Mutating an antibody Fv against LSm6

The target is the U6 snRNA-associated Sm-like protein LSm6: MSTNGESPAPEGAGDSRDPSGFLSEIIGAPVTVKLNSGIVYKGDLQSVDGYMNIALERCKEVAEGRVIRNWGDAFVRGNNVTYISADNA

The starting Fv, with heavy chain (HC) and light chain (LC) each numbered sequentially, is: VH: DVQLQESGPGLVKPSQSLSLTCTVTGYSISSGHFLNWIRQFPGNKLEWMGYIYNEELTLYNPSLKSRISITRDTSKNQFFLQLNSVTTEDTATYYCAIEMGSTDYWGQGTLVTVSA VL: DIVLTQSPTIMSVSPGEKVTLTCSASSSVNSSTSYWYQQKPGSSPKVWIYSTSNLASGVPARFSGSGSGTSYSLTISSMEAEDAASYFCLQQGATQKTFGGGTKLELK

Backbone model:
Amino acid sequence: MSTNGESPAPEGAGDSRDPSGFLSEIIGAPVTVKLNSGIVYKGDLQSVDGYMNIALERCKEVAEGRVIRNWGDAFVRGNNVTYISADNA
Amino acid sequence: DVQLQESGPGLVKPSQSLSLTCTVTGYSISSGHFLNWIRQFPGNKLEWMGYIYNEELTLYNPSLKSRISITRDTSKNQFFLQLNSVTTEDTATYYCAIEMGSTDYWGQGTLVTVSA
Amino acid sequence: DIVLTQSPTIMSVSPGEKVTLTCSASSSVNSSTSYWYQQKPGSSPKVWIYSTSNLASGVPARFSGSGSGTSYSLTISSMEAEDAASYFCLQQGATQKTFGGGTKLELK
């Protein structure tokens, strides 16, 4: 018998109360990330790790209603993030 | 699967406006990806024309900025190109495209000829 | 404005030969926003290589990309007939996207 005893995982996609589960479900989706400094990024969520660090693709920095910088691939440290939201349809 | 299709008149007279529609299926354009227009001239040179993300976030190629408008209608899942005051130098194949992650999706292109 | 220069405009290559296509930028550009596109006659361009060195889905392993700063390249280790196409480099900046002029790769 397997000795790989693991805690039960949270049930089902769509449980938005589990922050790491929510972010994993939206991998590949467009997101808005706001930093504690006020900086806003828009990009496609590539990955998230156990420290809530985030990798974005096609990452653009937005200020005053316009893109001010294109970062491309970007890494955002979780401790700098005020919020992440999936951009809605 | 995401599909894009350009539509509009294939012939436009000089000094008039060129108007094109990109119809998108398999993806909701309101979901937050950048919606682009690109054109390809005779001789194959490509020129990015601009994009729209939403009504508050657009960007146009500086060479076109006084003549171009890109808008969208999320209820029809369409976005649009308008290019004013065209000349024969605007004759090109026009593409719409959506940036998604590590790739993008393009329409098949529509030839627009500007001729008197 | 960034200018991307691709030379030569046309390149003819025998099957099995190594191919190197180059793209020179007028000033240093971000490798994570540097792309290569492939276009065959009658079709729209497709992302072939993204972020300088990553192959798009379905791209054969004989392709590779490299570069930094002002100099970028696409390499085919062994030319095959299906590789004949036009190849364009692209750089995404804050204020615009810029394509290179393209190289048409032909099979001898």

All structures and binding effects here are model predictions, not experimental observations.

The first trial, HC p.His33Phe/LC p.Ser51Thr, gives a poorer predicted binder than the starting design, which remains the incumbent. HC His33 rests against target Pro30 and hydrogen-bonds to Asp44, while LC Ser51 hydrogen-bonds to target Asp73. The variant cannot be placed reliably. Phenylalanine lacks histidine's hydrogen-bonding groups, but either mutation could be responsible.

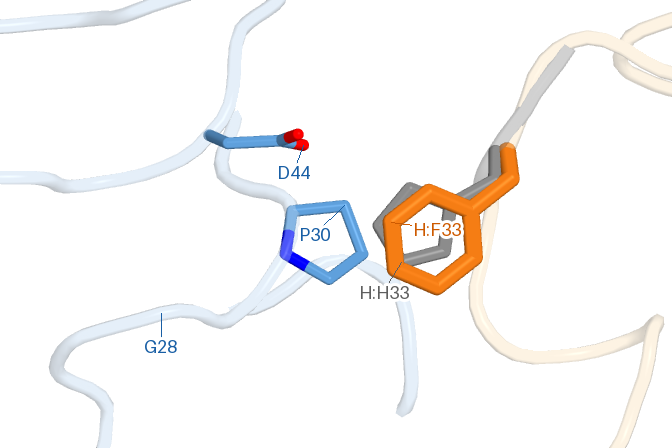
HC p.His33Phe is shown near target Gly28, Pro30 and Asp44, with the old side chain gray, the new one orange and target residues blue. In every panel, a dashed line is a polar contact in that particular model; the text counts only contacts that most of the models share.

With HC p.Ser30Ala/HC p.Glu99Ser, the Fv is less likely to bind, by the model, and its position is uncertain. HC Ser30 only grazes target Asn88, whereas HC Glu99 forms salt bridges with target Arg58 and Lys60. Losing that negative charge is the likelier cause.

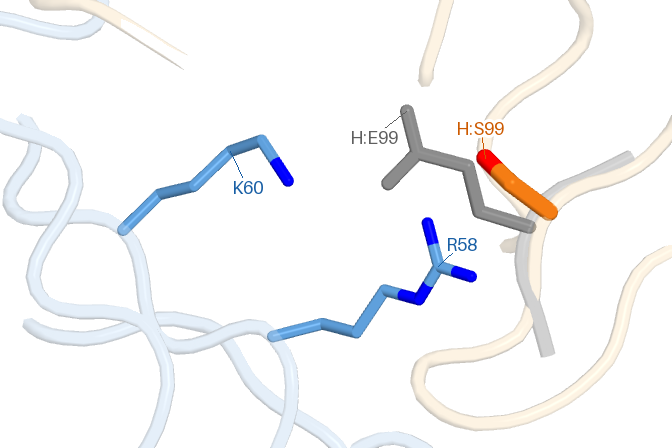
HC p.Glu99Ser is overlaid on the earlier design's pose, beside target Arg58 and Lys60.

HC p.His33Arg makes a better predicted binder and becomes the incumbent. Arginine keeps the contact with target Pro30, replaces the hydrogen bond to Asp44 with a salt bridge, and hydrogen-bonds to the backbone of Gly28. Its long, positively charged side chain appears well suited to an acid beside a nonpolar ring.

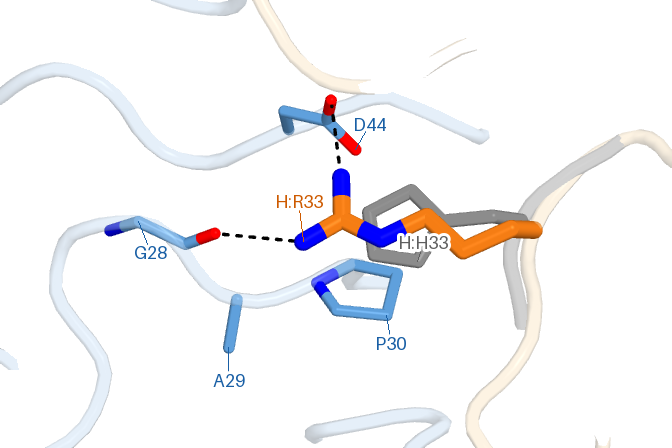
HC p.His33Arg is shown with target Gly28, Ala29, Pro30 and Asp44.

The pair HC p.Tyr53Phe/LC p.Gly93Phe yields a far poorer predicted binder, with no dependable placement. In the incumbent, HC Tyr53 lies against target Lys42 and hydrogen-bonds to Asp87, and LC Gly93 skims target Asn70. Removing the tyrosine hydroxyl or crowding the glycine site could each do harm.

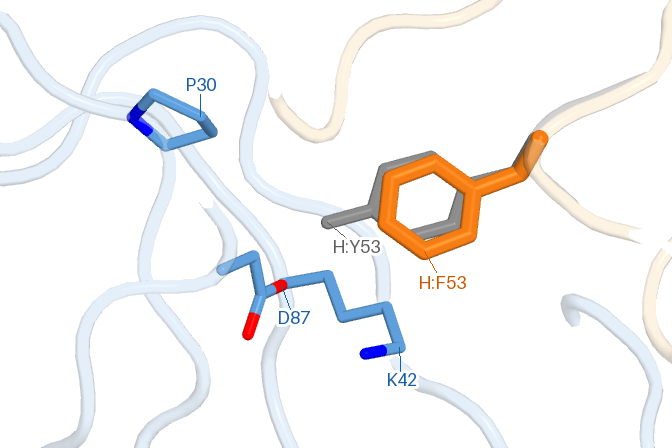
HC p.Tyr53Phe is overlaid on the earlier design's pose, near target Pro30, Lys42 and Asp87.

After HC p.Tyr51Val/LC p.Ser51Asn, binding is less likely, by the model. HC Tyr51 has only marginal contact with target Lys60 and Val67, and LC Ser51 bonds to target Asp73. The new contacts are uncertain. Both replacements of this serine accompany setbacks, so its small hydroxyl side chain may matter, though neither is tested alone.

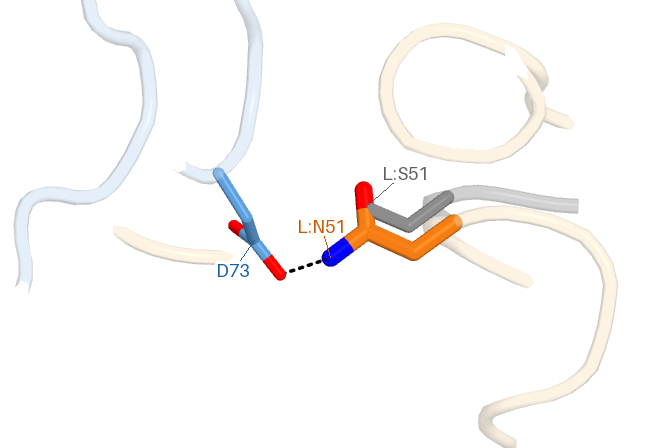
LC p.Ser51Asn is shown beside target Asp73.

HC p.Gly32Ile produces a poorer predicted binder. The glycine sits at the fringe of target Pro30 and Asp87, and isoleucine presses against Asp87. Added contact need not help: a greasy side chain is an awkward neighbor for a carboxylate, and the loop may need glycine's flexibility.

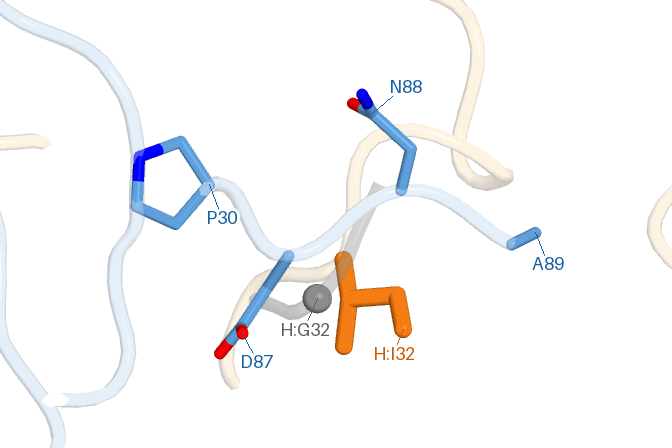
HC p.Gly32Ile is shown with target Pro30, Asp87, Asn88 and Ala89.

Next, HC p.Leu57Arg leaves the Fv far less likely to bind, by the model. Leucine nestles against target Lys42, Val62 and Arg66, while the arginine variant has no trustworthy pose. Lysine and arginine offer nonpolar stems as well as charged tips, so leucine can plausibly fit among them where another positive charge would be repelled.

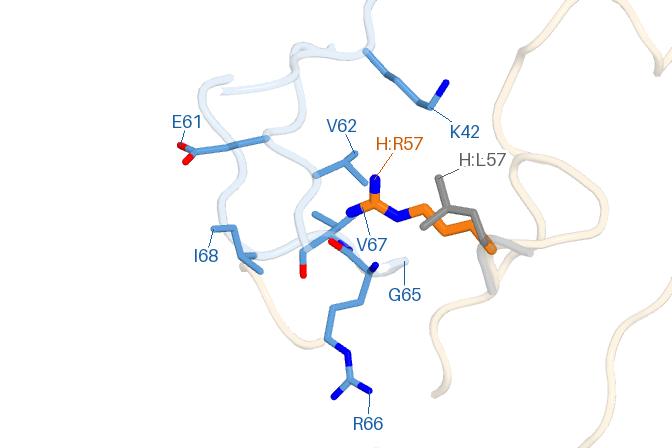
HC p.Leu57Arg is overlaid on the earlier design's pose, among target residues including Lys42, Val62, Arg66 and Val67.

Combining HC p.Glu99Leu/LC p.Thr33Asn gives a much poorer predicted binder that the model cannot position with confidence. Leucine cannot reproduce the salt bridges from HC Glu99 to target Arg58 and Lys60, and the LC mutation alters a threonine that leans on target Asn70. The lost acid is again a suspect, but shares the trial with another change.

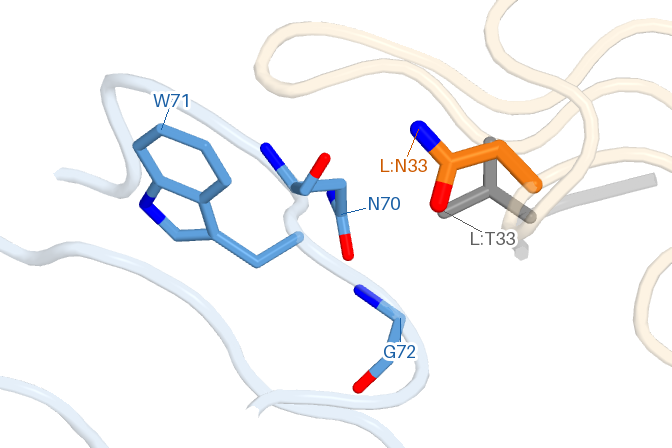
LC p.Thr33Asn is overlaid on the earlier design's pose, near target Asn70, Trp71 and Gly72.

The variant HC p.Tyr51Gln/HC p.Leu57Asn is much less likely to bind, by the model. Polar amides replace both the tyrosine bordering target Lys60 and Val67 and the leucine against target Lys42, Val62 and Arg66. No reliable pose emerges, but the result fits a need for nonpolar bulk here.

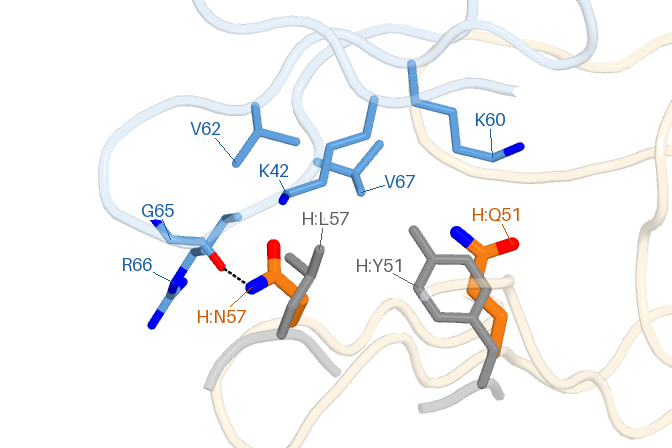
HC p.Tyr51Gln/HC p.Leu57Asn is shown with target Lys42, Lys60, Val62, Gly65, Arg66 and Val67.

With HC p.Ser102Arg, the Fv is a better predicted binder, and this variant takes over as the incumbent. Serine scarcely reaches target Glu57 and Arg58, whereas arginine lies along Glu57 and forms a salt bridge with it. That charge pair apparently outweighs a weakened contact between LC Gln92 and target Asn70.

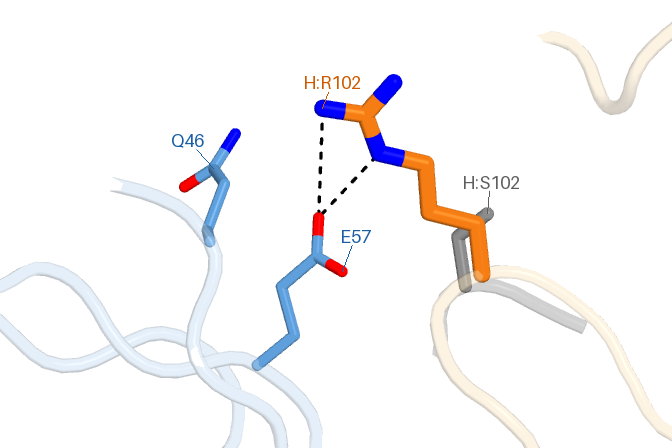
HC p.Ser102Arg is shown with target Gln46 and Glu57.

HC p.Gly32Pro/HC p.Asp104Gly makes binding far less likely, by the model, and leaves the pose unresolved. In the incumbent, the backbone of HC Gly32 hydrogen-bonds to that of target Asp87, and HC Asp104 just brushes target Arg58. Proline stiffens the backbone and has no amide hydrogen, which could disturb that bond, although losing the aspartate may also contribute.

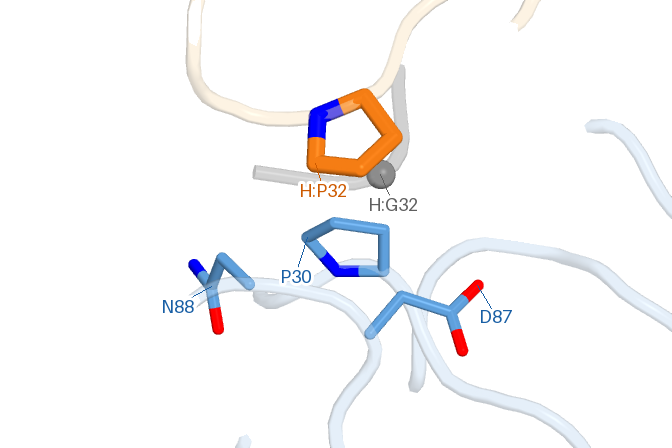
HC p.Gly32Pro is shown near target Pro30, Asp87 and Asn88.

LC p.Tyr35Leu results in a poorer predicted binder. Tyrosine lies against target Arg58, but the shorter leucine hardly reaches it. An aromatic ring probably offers arginine a broader, more favorable surface.

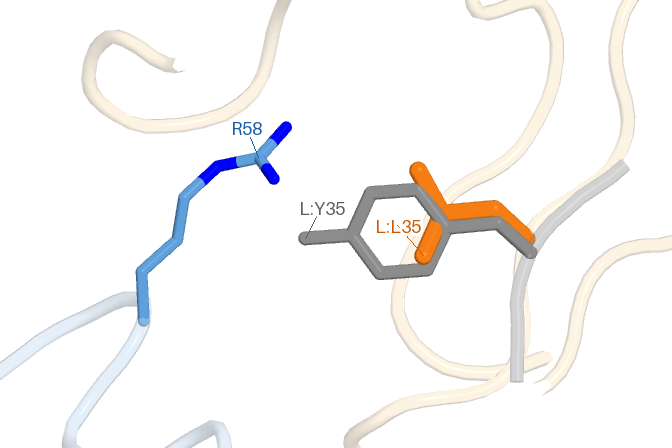
LC p.Tyr35Leu is shown beside target Arg58.

The double mutant HC p.Arg33Leu/LC p.Gly93Ala is a far poorer predicted binder, with no settled placement. Leucine can make neither the salt bridge from HC Arg33 to target Asp44 nor its hydrogen bond to the Gly28 backbone. Alanine also adds bulk near target Asn70, so the cost cannot be assigned to one mutation.

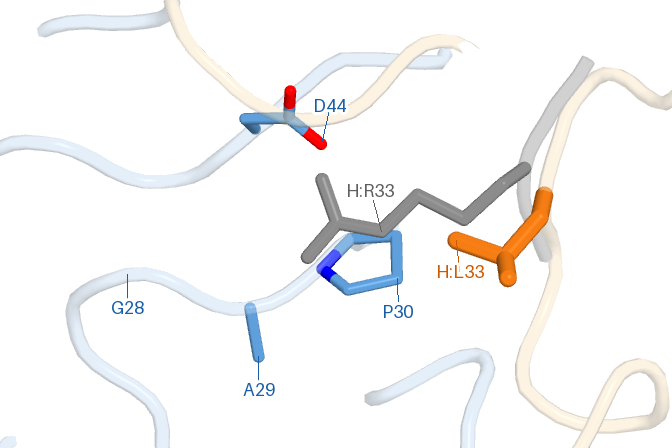
HC p.Arg33Leu is shown with target Gly28, Ala29, Pro30 and Asp44.

Shortening a side chain through HC p.Leu57Val makes the Fv less likely to bind, by the model. Leucine meets target Lys42, Val62, Arg66 and Val67 in this incumbent, but valine settles against Gly65 instead. HC Tyr51 gains contact with target Val67 without making up the difference. This site seems to need leucine's reach as well as its nonpolar character.

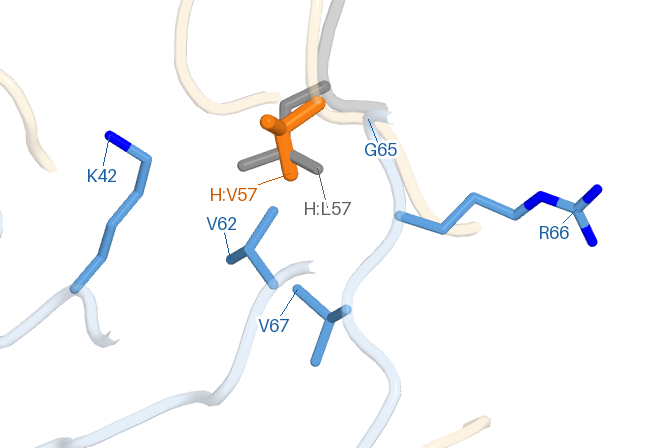
HC p.Leu57Val is shown with target Lys42, Val62, Gly65, Arg66 and Val67.

LC p.Tyr35Glu gives a poorer predicted binder. Glutamate trades the ring's contact with target Arg58 for a salt bridge, and unfavorable closeness between LC Lys97 and that arginine eases. However, the HC Gly101 backbone loses its hydrogen bond to Arg58, and LC Ser32 loses contact with target Asp73. Together with the leucine result, this suggests that the ring is worth more here than a complementary charge.

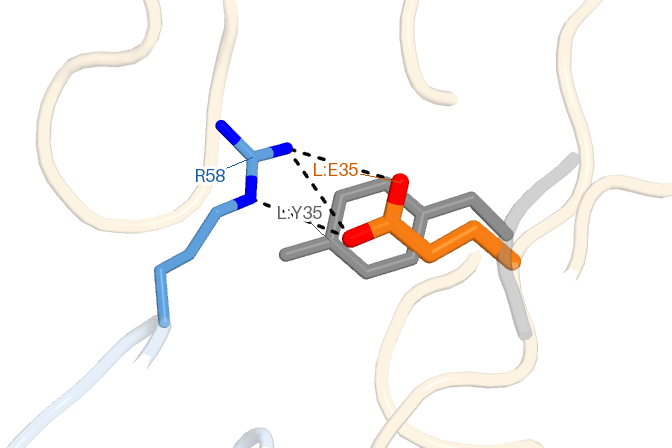
LC p.Tyr35Glu is shown beside target Arg58.

With HC p.Leu59Asn/LC p.Ser34Phe, the Fv is more likely to bind, by the model, and the incumbent adopts both mutations. Neither original residue steadily touches the target. HC Asn59 now lies against target Arg66 and Val67 and hydrogen-bonds to the Val67 backbone, while LC Phe34 still makes no steady contact. Elsewhere, HC Ser31, Tyr51 and Leu57 gain contact with target Asn88, Val67 and Gly65, respectively, and LC Ser32 slips from target Asp73. The asparagine offers the more direct explanation, but an indirect effect of the phenylalanine remains possible.

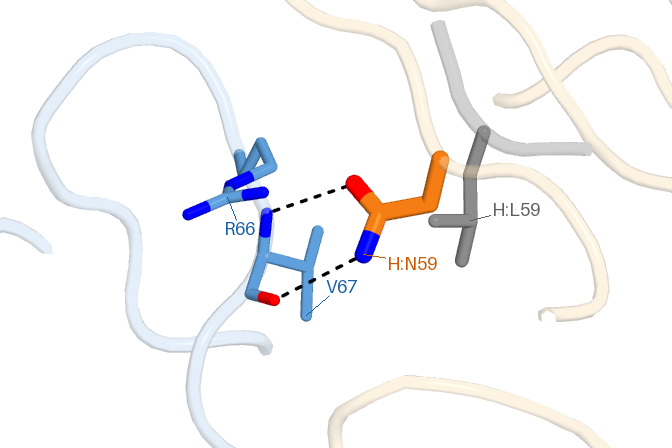
HC p.Leu59Asn is shown with target Arg66 and Val67.

HC p.Glu99Asp/LC p.Gln92Tyr yields a better predicted binder, and both mutations join the incumbent. Aspartate keeps the salt bridge to target Arg58 but gives up the one to Lys60. Where glutamine only grazed target Arg58 and Asn70, tyrosine rests against both and bonds to Asn70 through its backbone. The LC Ala94 backbone also bonds to Asn70, LC Ser32 regains target Asp73, and HC Tyr53 closes on target Asp87. In exchange, HC Gly32 and Arg33 lose their hydrogen bonds to the target backbone, and HC Tyr51 loses contact with target Lys60. Fuller enclosure of Arg58 and Asn70 may explain the gain, though neither mutation is tested separately.

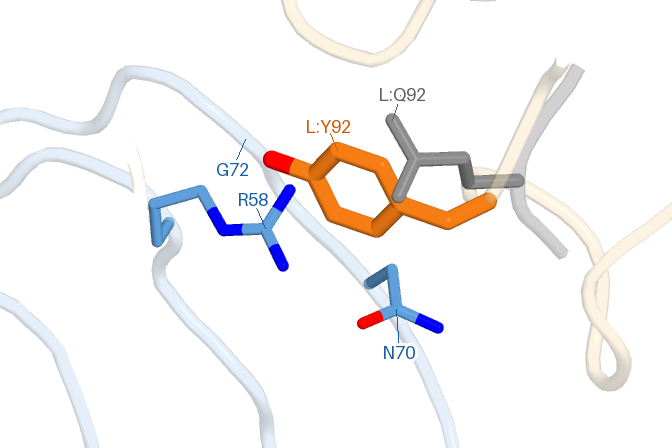
LC p.Gln92Tyr is shown with target Arg58, Asn70 and Gly72.

The best design overall carries HC p.His33Arg/HC p.Leu59Asn/HC p.Glu99Asp/HC p.Ser102Arg/LC p.Ser34Phe/LC p.Gln92Tyr. It is a far better predicted binder than the starting Fv, and its interface is modelled with confidence.

Its sequence is: VH: DVQLQESGPGLVKPSQSLSLTCTVTGYSISSGRFLNWIRQFPGNKLEWMGYIYNEELTNYNPSLKSRISITRDTSKNQFFLQLNSVTTEDTATYYCAIDMGRTDYWGQGTLVTVSA VL: DIVLTQSPTIMSVSPGEKVTLTCSASSSVNSSTFYWYQQKPGSSPKVWIYSTSNLASGVPARFSGSGSGTSYSLTISSMEAEDAASYFCLQYGATQKTFGGGTKLELK

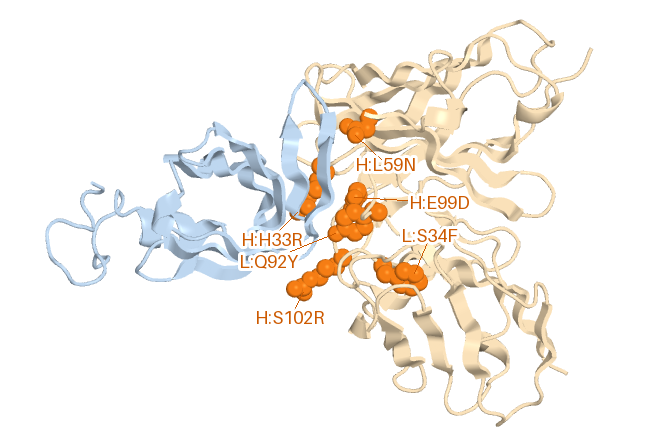
The whole final complex is shown with the target pale blue, the binder pale orange and side chains that differ from the start as orange spheres.

Against LSm6, the predictions favor arginines at HC 33 and HC 102 to pair with target Asp44 and Glu57, each supported by a single mutation. Around target Arg58, they favor an acid at HC 99 and tyrosine at LC 35, probably helped by tyrosine at LC 92. The patch formed by target Lys42, Val62 and Arg66 suits leucine at HC 57, with HC Phe34 and Tyr51 covering neighboring Val67. With less direct support, they favor HC Asn59 for the target Val67 backbone and HC Tyr53 for target Asp87, along with keeping LC Ser51 and Gly93.

The predictions argue against replacing the glycine at HC 32, shortening HC Leu57 or making it positive, and exchanging the LC Tyr35 ring for leucine or glutamate. Nonpolar residues at HC 33 and uncharged ones at HC 99 also look unfavorable, although that evidence comes only from paired mutations.